# Nanobody variants against a DnaA C-terminal domain-containing protein

The surface covered by the nanobody was a largely helical patch, rich in acidic residues, near the start of the target chain. The target was the chromosomal replication initiator DnaA C-terminal domain-containing protein from Chloracidobacterium sp. All structures and binding outcomes described here were computed rather than measured.

Target sequence: MLLLPFDADLLLNVIEQVFEMERENFFGSGKNKRIITAKEVFILIGKESGATITEMSRIVGLDQSNAGRRFDAARQKCKTDPEFESTWKKVQEQYKQRIALSHV

Starting nanobody sequence: EVQLLESGGGEVQPGGSLRLSCAASGFNFGIYNMSWYRQAPGKQREWVSEITIGGGTTYAESVKGRFTISRDNAKNTLYLQMSSLRAEDTAVYYCAKRGDGRDDLNQKHWGQGTLVTVKP

Predicted structure:
Amino acid sequence: MLLLPFDADLLLNVIEQVFEMERENFFGSGKNKRIITAKEVFILIGKESGATITEMSRIVGLDQSNAGRRFDAARQKCKTDPEFESTWKKVQEQYKQRIALSHV
Amino acid sequence: EVQLLESGGGEVQPGGSLRLSCAASGFNFGIYNMSWYRQAPGKQREWVSEITIGGGTTYAESVKGRFTISRDNAKNTLYLQMSSLRAEDTAVYYCAKRGDGRDDLNQKHWGQGTLVTVKP
């Protein structure tokens, strides 16, 4: 089954909207919970969309081992944290709608 | 304020080559996808090529193998290397940036364009 190509720019647009966050803050050095959560959601959806941990670590500004740990933590949060799961699903749904339209 | 300025257009013979540049300012160039579009007289603007944040490239079928998109994030510059040019490539070429997610999602930012003419 062919997957649509991963579009990090579009995913970042959805994250900006859902998190009410400027893209520059996503890429900044801040460590608040909102930025960490946004990066975790980004990594989850990127991996789901076929991107490698290496590609995503470069984009989100984490070293590769830290990006891997963030992915593992985010996978656990999907099963244990209802607010995280709700946010992740909201971003995932909006991204899927937007990526499908961008290929029409 | 987002500003995009294309240059490098001109007249060429069929089979010739040109390199277009797009100087970008007013935003963090390296964290956005960048695209080239073109518009021939009397026609709708059409997508030509895109380069992603990560450096991945895609091309319209009509230009695949003849055009190469690239970017230099240190110089805030987008490029389009065009080769094997044909009369059908005659158009005004525009670079473009997608709008931010918190702004108007359908809004693109465009340059003023640079004219490429391939003479018969």

Residues were numbered sequentially along each chain, without an antibody numbering scheme. All three binding loops of the starting nanobody reached the target: CDR1 lay against target Asp9, Arg23, Glu24 and Phe27, CDR2 against Ala8 and Asp9, and CDR3 along Asp7, Asp9, Asn13, Glu16, Glu22 and Arg98. Each step made replacements in the best nanobody so far, called the template, and was compared with it.

## 1. Arg98 to Ile

Versus the template, the Arg98 to Ile variant was predicted to be a far weaker binder. Binder Arg98, in CDR3, had formed salt bridges with target Asp7 and Asp9. Isoleucine is short and uncharged and can form neither, which probably explained why the variant could not be placed reliably on the target. The template was kept.

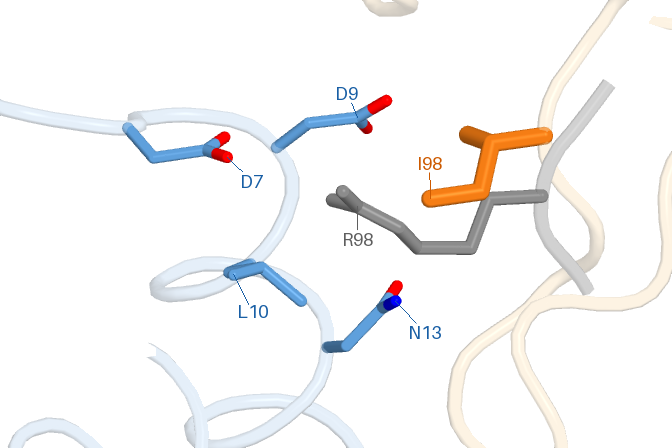
Binder Arg98 to Ile, with the old side chain in gray, the new one in orange, and target Asp7, Asp9, Leu10 and Asn13 in blue. Here and below, any dashes link polar atoms that lie close in one sampled model; the description keeps to bonds found in a majority of the models.

## 2. Ile31 to Leu and Ile53 to Arg

Incorporating Ile31 to Leu and Ile53 to Arg sharply reduced predicted affinity. In CDR1, Ile31 had rested against target Arg23 and Phe27, with a backbone hydrogen bond to Arg23, while Ile53 in CDR2 had covered target Ala8 and Asp9. No dependable complex emerged, and the effects of the two replacements could not be separated. Both were discarded.

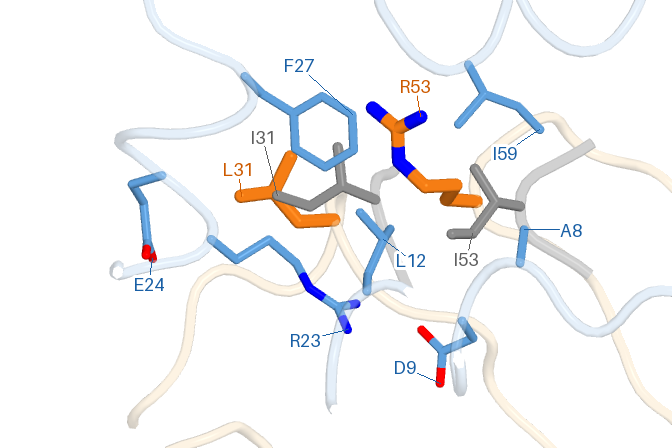
Binder Ile31 to Leu and Ile53 to Arg, with target Ala8, Asp9, Arg23 and Phe27.

## 3. Tyr32 to Lys

As a result of Tyr32 to Lys, computed affinity toward the target was lost. The CDR1 tyrosine had leaned on target Arg23. Lysine instead formed a salt bridge with target Asp9, but also brought its positive charge close to Arg23, a repulsion that may have outweighed the new pairing. Tyr32 was retained.

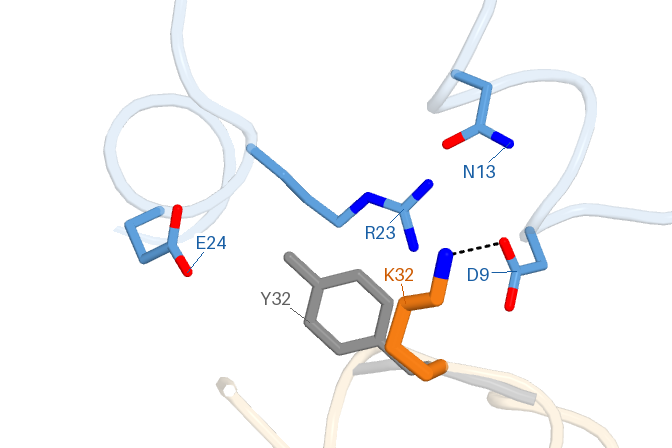
Binder Tyr32 to Lys, with target Asp9, Asn13, Arg23 and Glu24.

## 4. Tyr32 to Leu

Compared with the template, the Tyr32 to Leu variant was expected to bind more weakly. Where tyrosine had lain against target Arg23, leucine only grazed Arg23 and Asp9, although binder Arg98 gained contact with target Leu10. A purely hydrocarbon side chain may have been poorly suited to these charged neighbours. The replacement was dropped.

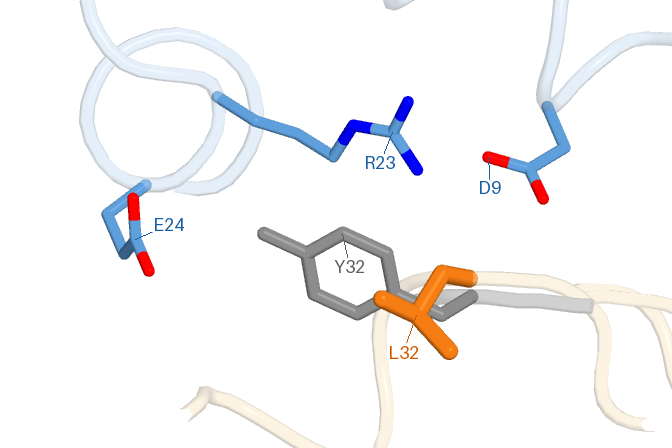
Binder Tyr32 to Leu, with target Asp9, Arg23 and Glu24.

## 5. Tyr32 to Asp and Arg98 to Tyr

Introducing Tyr32 to Asp and Arg98 to Tyr greatly lowered modelled affinity. The pair removed both the ring that met target Arg23 and the positive charge that engaged target Asp7 and Asp9. The binding geometry became uncertain, and this step alone could not apportion the loss. The template was unchanged.

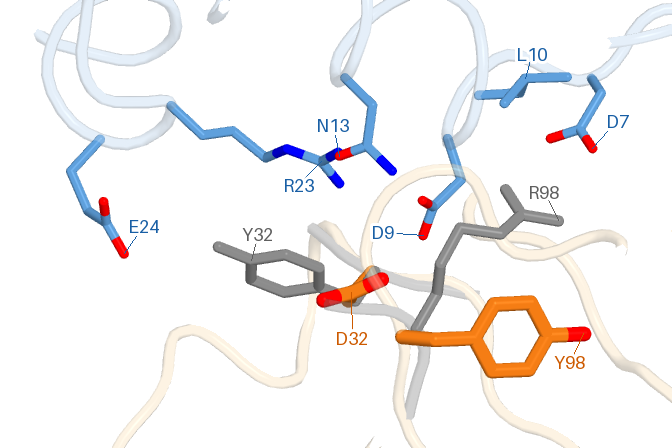
Binder Tyr32 to Asp and Arg98 to Tyr, laid onto the template's pose, with target Asp7, Asp9 and Arg23.

## 6. Arg98 to Tyr

With Arg98 to Tyr alone, much of the predicted affinity was lost. Tyrosine can donate a hydrogen bond, but it has no positive charge for target Asp7 and Asp9, and no trustworthy placement was obtained. This replacement thus sufficed for a large loss even with binder Tyr32 intact. It was not kept.

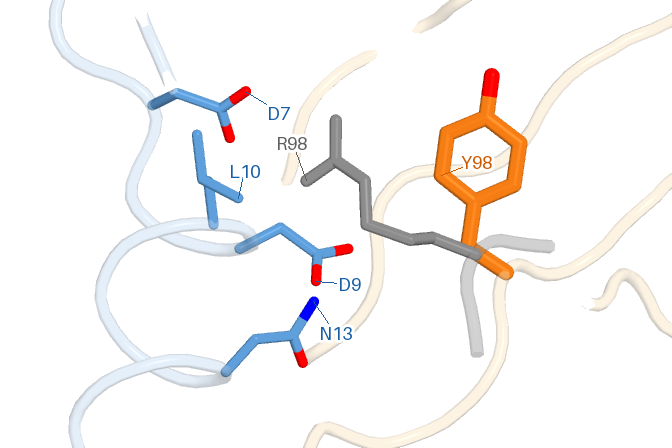
Binder Arg98 to Tyr, with target Asp7, Asp9, Leu10 and Asn13.

## 7. Leu105 to Pro

Versus the template, the Leu105 to Pro variant was predicted to be the stronger binder. Leu105 in CDR3 had rested on target Arg98, whereas proline only brushed that residue and target Asn13. Elsewhere, binder Trp47 met target Val104 and binder Arg98 settled against target Leu10 and Asn13, while binder Gly101 lost its backbone hydrogen bond to Asn13. Proline restricts the backbone and may have favored a loop shape that seated its neighbours better. This variant became the template.

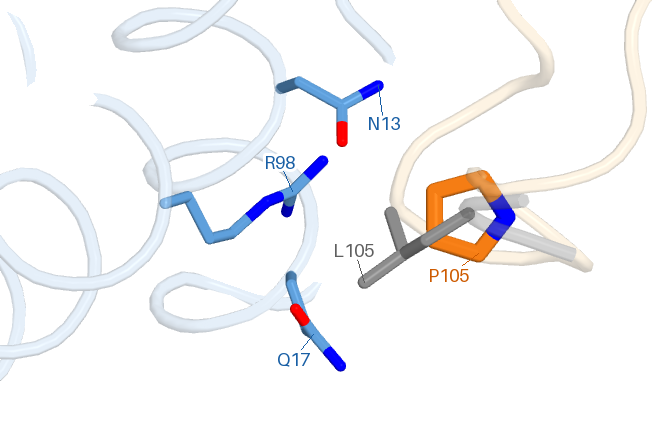
Binder Leu105 to Pro, with target Asn13, Gln17 and Arg98.

## 8. Ile53 to Tyr and Arg98 to Pro

Incorporating Ile53 to Tyr and Arg98 to Pro severely reduced computed affinity. Tyrosine added bulk at the position facing target Ala8 and Asp9, and proline removed the side chain that bridged target Asp7 and Asp9. No reliable complex resulted. Loss of the arginine was a plausible cause, although neither replacement was tested alone. Both were set aside.

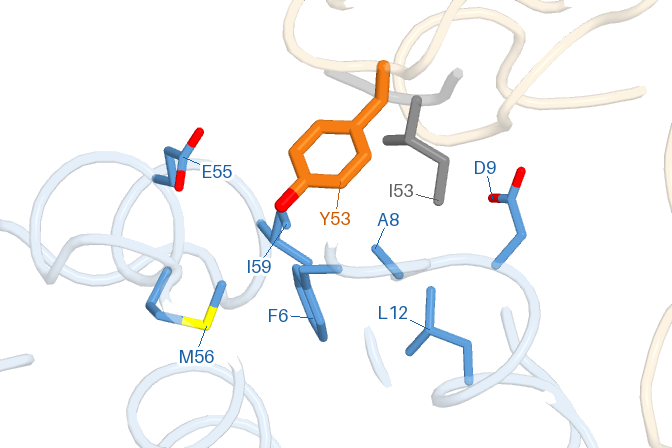
Binder Ile53 to Tyr, with target Ala8, Asp9, Leu12, Glu55 and Ile59.

## 9. Ile53 to Asp and Arg102 to Leu

Following Ile53 to Asp and Arg102 to Leu, predicted affinity fell steeply. Arg102 in CDR3 had stretched across target Glu16, Glu20 and Met21 and formed a salt bridge with Glu22. The pair removed this positive charge and added a negative one at the position facing target Asp9, both presumably unfavorable on an acidic surface. The variant could not be positioned with confidence and was not carried forward.

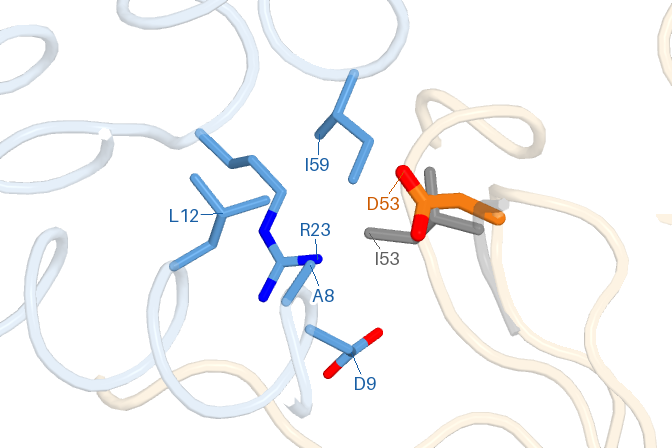
Binder Ile53 to Asp, laid onto the template's pose, with target Ala8, Asp9 and Leu12.

## 10. Ile53 to Asp

Relative to the template, the Ile53 to Asp variant was expected to be a much weaker binder. The nanobody adopted a different pose, in which the aspartate lay away from target Ala8 and Asp9 and hydrogen-bonded to target Thr54, Gln64 and the backbone of target Ile53. Repulsion from Asp9 may have disfavored the original arrangement, and the new bonds evidently did not compensate. The binder kept its isoleucine.

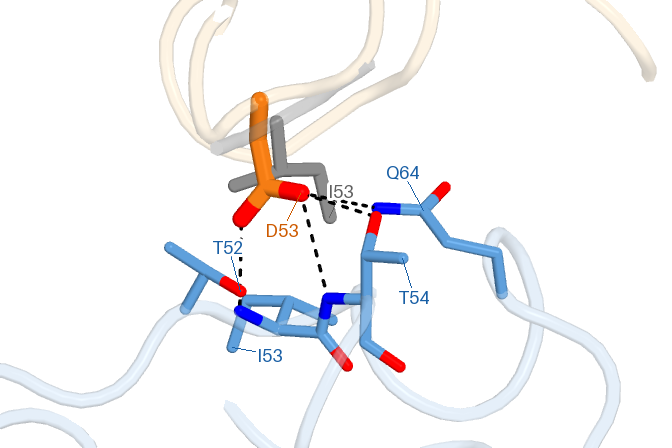
Binder Ile53 to Asp, with the template laid onto the new pose beside target Thr52, Ile53, Thr54 and Gln64.

## 11. Tyr32 to Asn

Introducing Tyr32 to Asn did not appreciably alter predicted affinity. Asparagine made only glancing contact with target Asp9 and Arg23. Binder Gly101 regained its hydrogen bond to target Asn13, while binder Arg98 drew away from target Asn13 and Arg98. The ring's contact with Arg23 therefore seemed dispensable here. A neutral polar residue may have suited the site better than lysine or leucine, though those were tested on an earlier template. Tyr32 stayed.

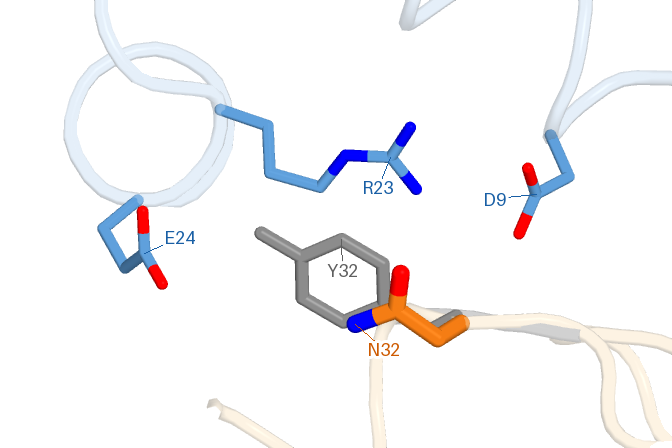
Binder Tyr32 to Asn, with target Asp9, Arg23 and Glu24.

## 12. Arg98 to Val

As a result of Arg98 to Val, much of the modelled affinity was lost. In this template the binder's arginine lay along target Leu10 and Asn13 while pairing with Asp7 and Asp9. Valine has neither the reach nor the charge for that role, consistent with the absence of a well-defined complex. The template was kept.

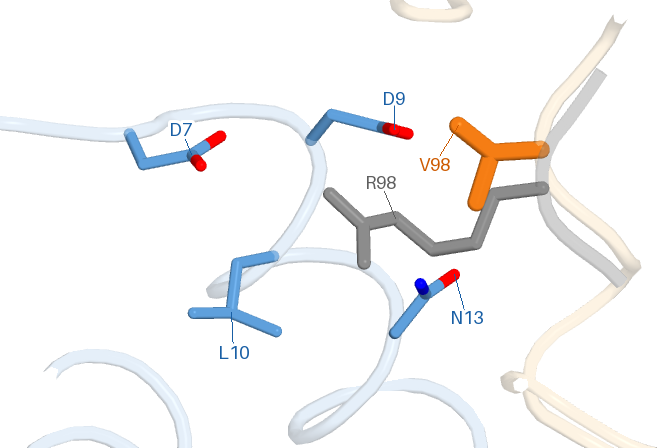
Binder Arg98 to Val, with target Asp7, Asp9, Leu10 and Asn13.

## 13. Arg98 to His and Arg102 to His

Versus the template, the variant with Arg98 to His and Arg102 to His was predicted to bind far more weakly. Histidine is shorter than arginine and mostly uncharged at neutral pH, so it probably could not sustain the salt bridges to target Asp7, Asp9 and Glu22. The nanobody's placement was unresolved, and neither replacement was adopted.

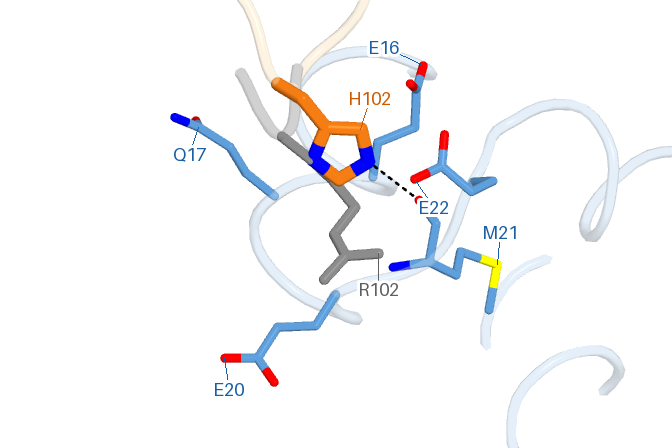
Binder Arg102 to His, with target Glu16, Glu20, Met21 and Glu22.

## 14. Arg98 to Ile

Incorporating Arg98 to Ile, now alongside Pro105, greatly reduced expected affinity. As in step 1, target Asp7 and Asp9 lost their charged partner and no credible binding mode was found. Whatever the proline contributed, it did not make up for the arginine. The template remained the same.

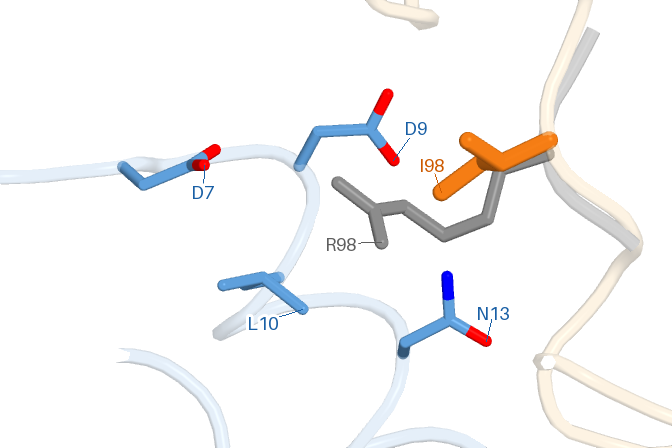
Binder Arg98 to Ile, with target Asp7, Asp9, Leu10 and Asn13.

## 15. Ile53 to Ser and Pro105 to His

With Ile53 to Ser and Pro105 to His, computed affinity dropped sharply. Serine only skimmed target Ala8 and gave up the isoleucine's contact with Asp9. Histidine found no consistent partner where proline had lightly met target Asn13 and Arg98, although binder Asn106 gained a hydrogen bond to Asn13. Poorer packing in CDR2, a looser CDR3 or both could have been responsible. The pair was discarded.

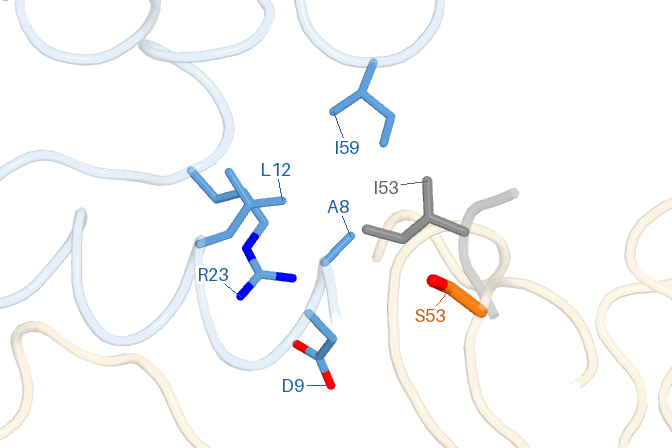
Binder Ile53 to Ser, with target Ala8, Asp9 and Leu12.

## 16. Asn28 to Thr and Asp100 to Ser

Compared with the template, the variant with Asn28 to Thr and Asp100 to Ser was predicted to bind more strongly. In CDR1, threonine kept the asparagine's contact with target Glu24 and added a hydrogen bond to it. In CDR3, Asp100 had held a negative charge near target Glu16 and Glu22, whereas neutral serine sat lightly against Asn13 and Glu16.

Binder Gly101 also recovered its hydrogen bond to target Asn13, and binder Pro105 closed onto target Arg98, while binder Arg98 eased away from both of those target residues. Relief of repulsion and the added hydrogen bonds were plausible contributors, but neither replacement was isolated. Both entered the template.

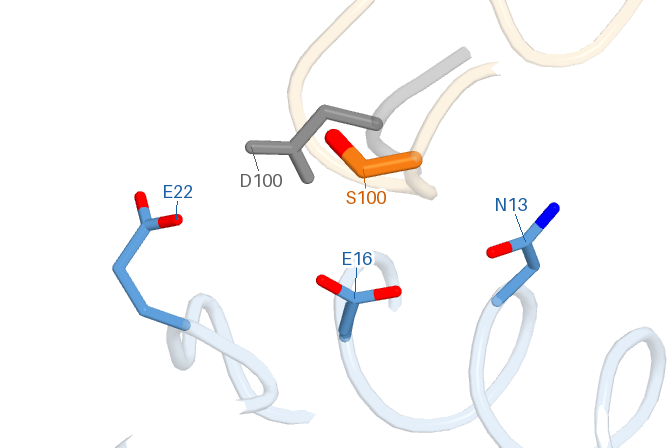
Binder Asp100 to Ser, with target Asn13, Glu16 and Glu22.

## 17. Asn33 to Gln and Arg98 to Lys

Introducing Asn33 to Gln and Arg98 to Lys severely lowered predicted affinity. In CDR1, glutamine still touched target Asp9 but lacked the backbone hydrogen bond made by Asn33. Lysine scarcely reached Asp9 and formed neither of the arginine's salt bridges. Binder Ile53 also left target Ala8 and Asp9, and binder Gly99 lost its hydrogen bond to target Asn13. Arginine's broad guanidinium group may have spanned the aspartates in a way that lysine's amine could not, although the glutamine may also have contributed. Neither was retained.

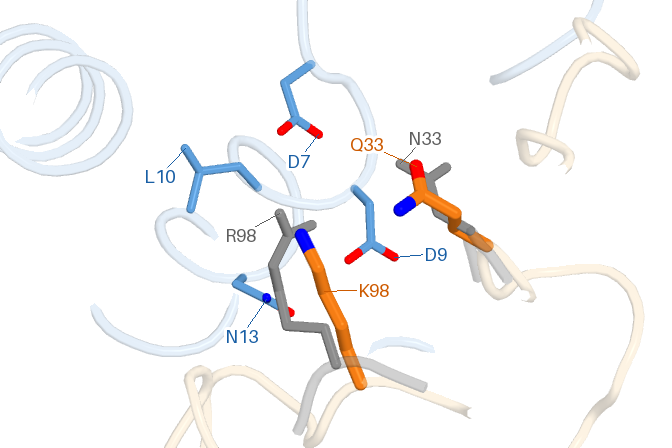
Binder Asn33 to Gln and Arg98 to Lys, with target Asp7, Asp9, Leu10 and Asn13.

## 18. Gly54 to Ile and Gln107 to Ser

As a result of Gly54 to Ile and Gln107 to Ser, modelled affinity was gained. Gly54 in CDR2 had made no lasting contact, whereas isoleucine lay against target Glu55, Arg58 and Ile59. Position 107 in CDR3 had no stable partner before or after. Binder Pro105 traded its packing against target Arg98 for a backbone hydrogen bond, and binder Arg98 again approached target Asn13 and Arg98. Binder Ile53 lost contact with target Ala8, and binder Gly101 its bond to Asn13.

The added nonpolar surface at position 54 was the more visible explanation, but an indirect effect of the serine could not be excluded. Both replacements were carried forward.

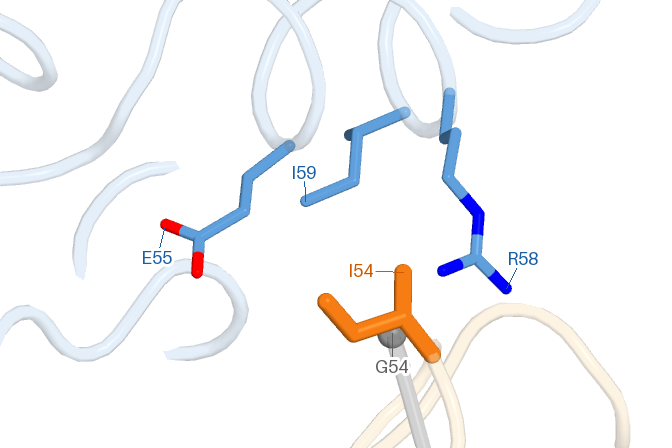
Binder Gly54 to Ile, with target Glu55, Arg58 and Ile59.

## 19. Ile31 to Leu and Arg102 to Glu

Versus the template, the variant with Ile31 to Leu and Arg102 to Glu was predicted to be the weaker binder. Leucine preserved the isoleucine's contacts with target Arg23, Glu24 and Phe27. Glutamate touched only target Gln17, giving up the arginine's salt bridge to Glu22 and its contacts with Glu16, Glu20 and Met21. Binder Gly101 and Pro105 also lost their backbone hydrogen bonds to the target. The contacts pointed to the charge reversal, though it was not tested alone. The template was kept.

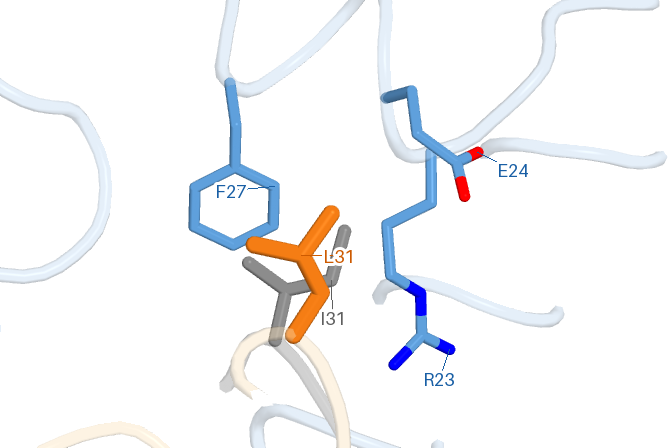
Binder Ile31 to Leu, with target Arg23, Glu24 and Phe27.

## The final design and the target's preferences

The best design overall came from step 18 and carried Asn28 to Thr, Gly54 to Ile, Asp100 to Ser, Leu105 to Pro and Gln107 to Ser. It was predicted to bind far better than the starting nanobody, and its interface was modelled with confidence.

Final nanobody sequence: EVQLLESGGGEVQPGGSLRLSCAASGFTFGIYNMSWYRQAPGKQREWVSEITIIGGTTYAESVKGRFTISRDNAKNTLYLQMSSLRAEDTAVYYCAKRGSGRDDPNSKHWGQGTLVTVKP

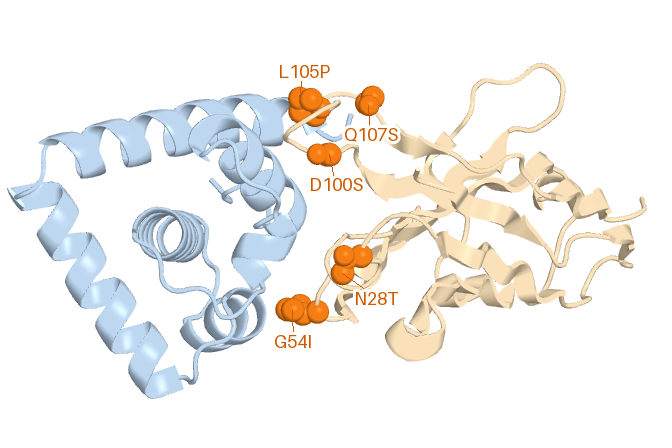
The whole final complex, with the target in pale blue, the binder in pale orange and the side chains that differ from the start as orange spheres.

Above all, the predictions favored arginine at binder position 98, paired with target Asp7 and Asp9. Every variant lacking it fared far worse, including one with lysine. They also favored arginine at position 102, facing target Glu22, although that residue was only ever replaced alongside another. Around these charges, binder Ile31, Asn33, Gly99 and Gly101 made backbone hydrogen bonds with target Arg23, Asp9, Asn13 and Glu16, respectively.

Elsewhere in the binder, the predictions favored proline at position 105, isoleucine at 53, and a neutral side chain with a polar group, tyrosine or asparagine, at 32. Paired replacements gave more tentative support to a hydrogen-bonding threonine at 28, a small neutral residue at 100, and a hydrophobic residue at 54 that reached target Ile59. They disfavored lysine or leucine at 32, any loss of the CDR3 arginines, and negative charge facing the target's acidic residues, most clearly at binder position 53 and probably also at 100 and 102.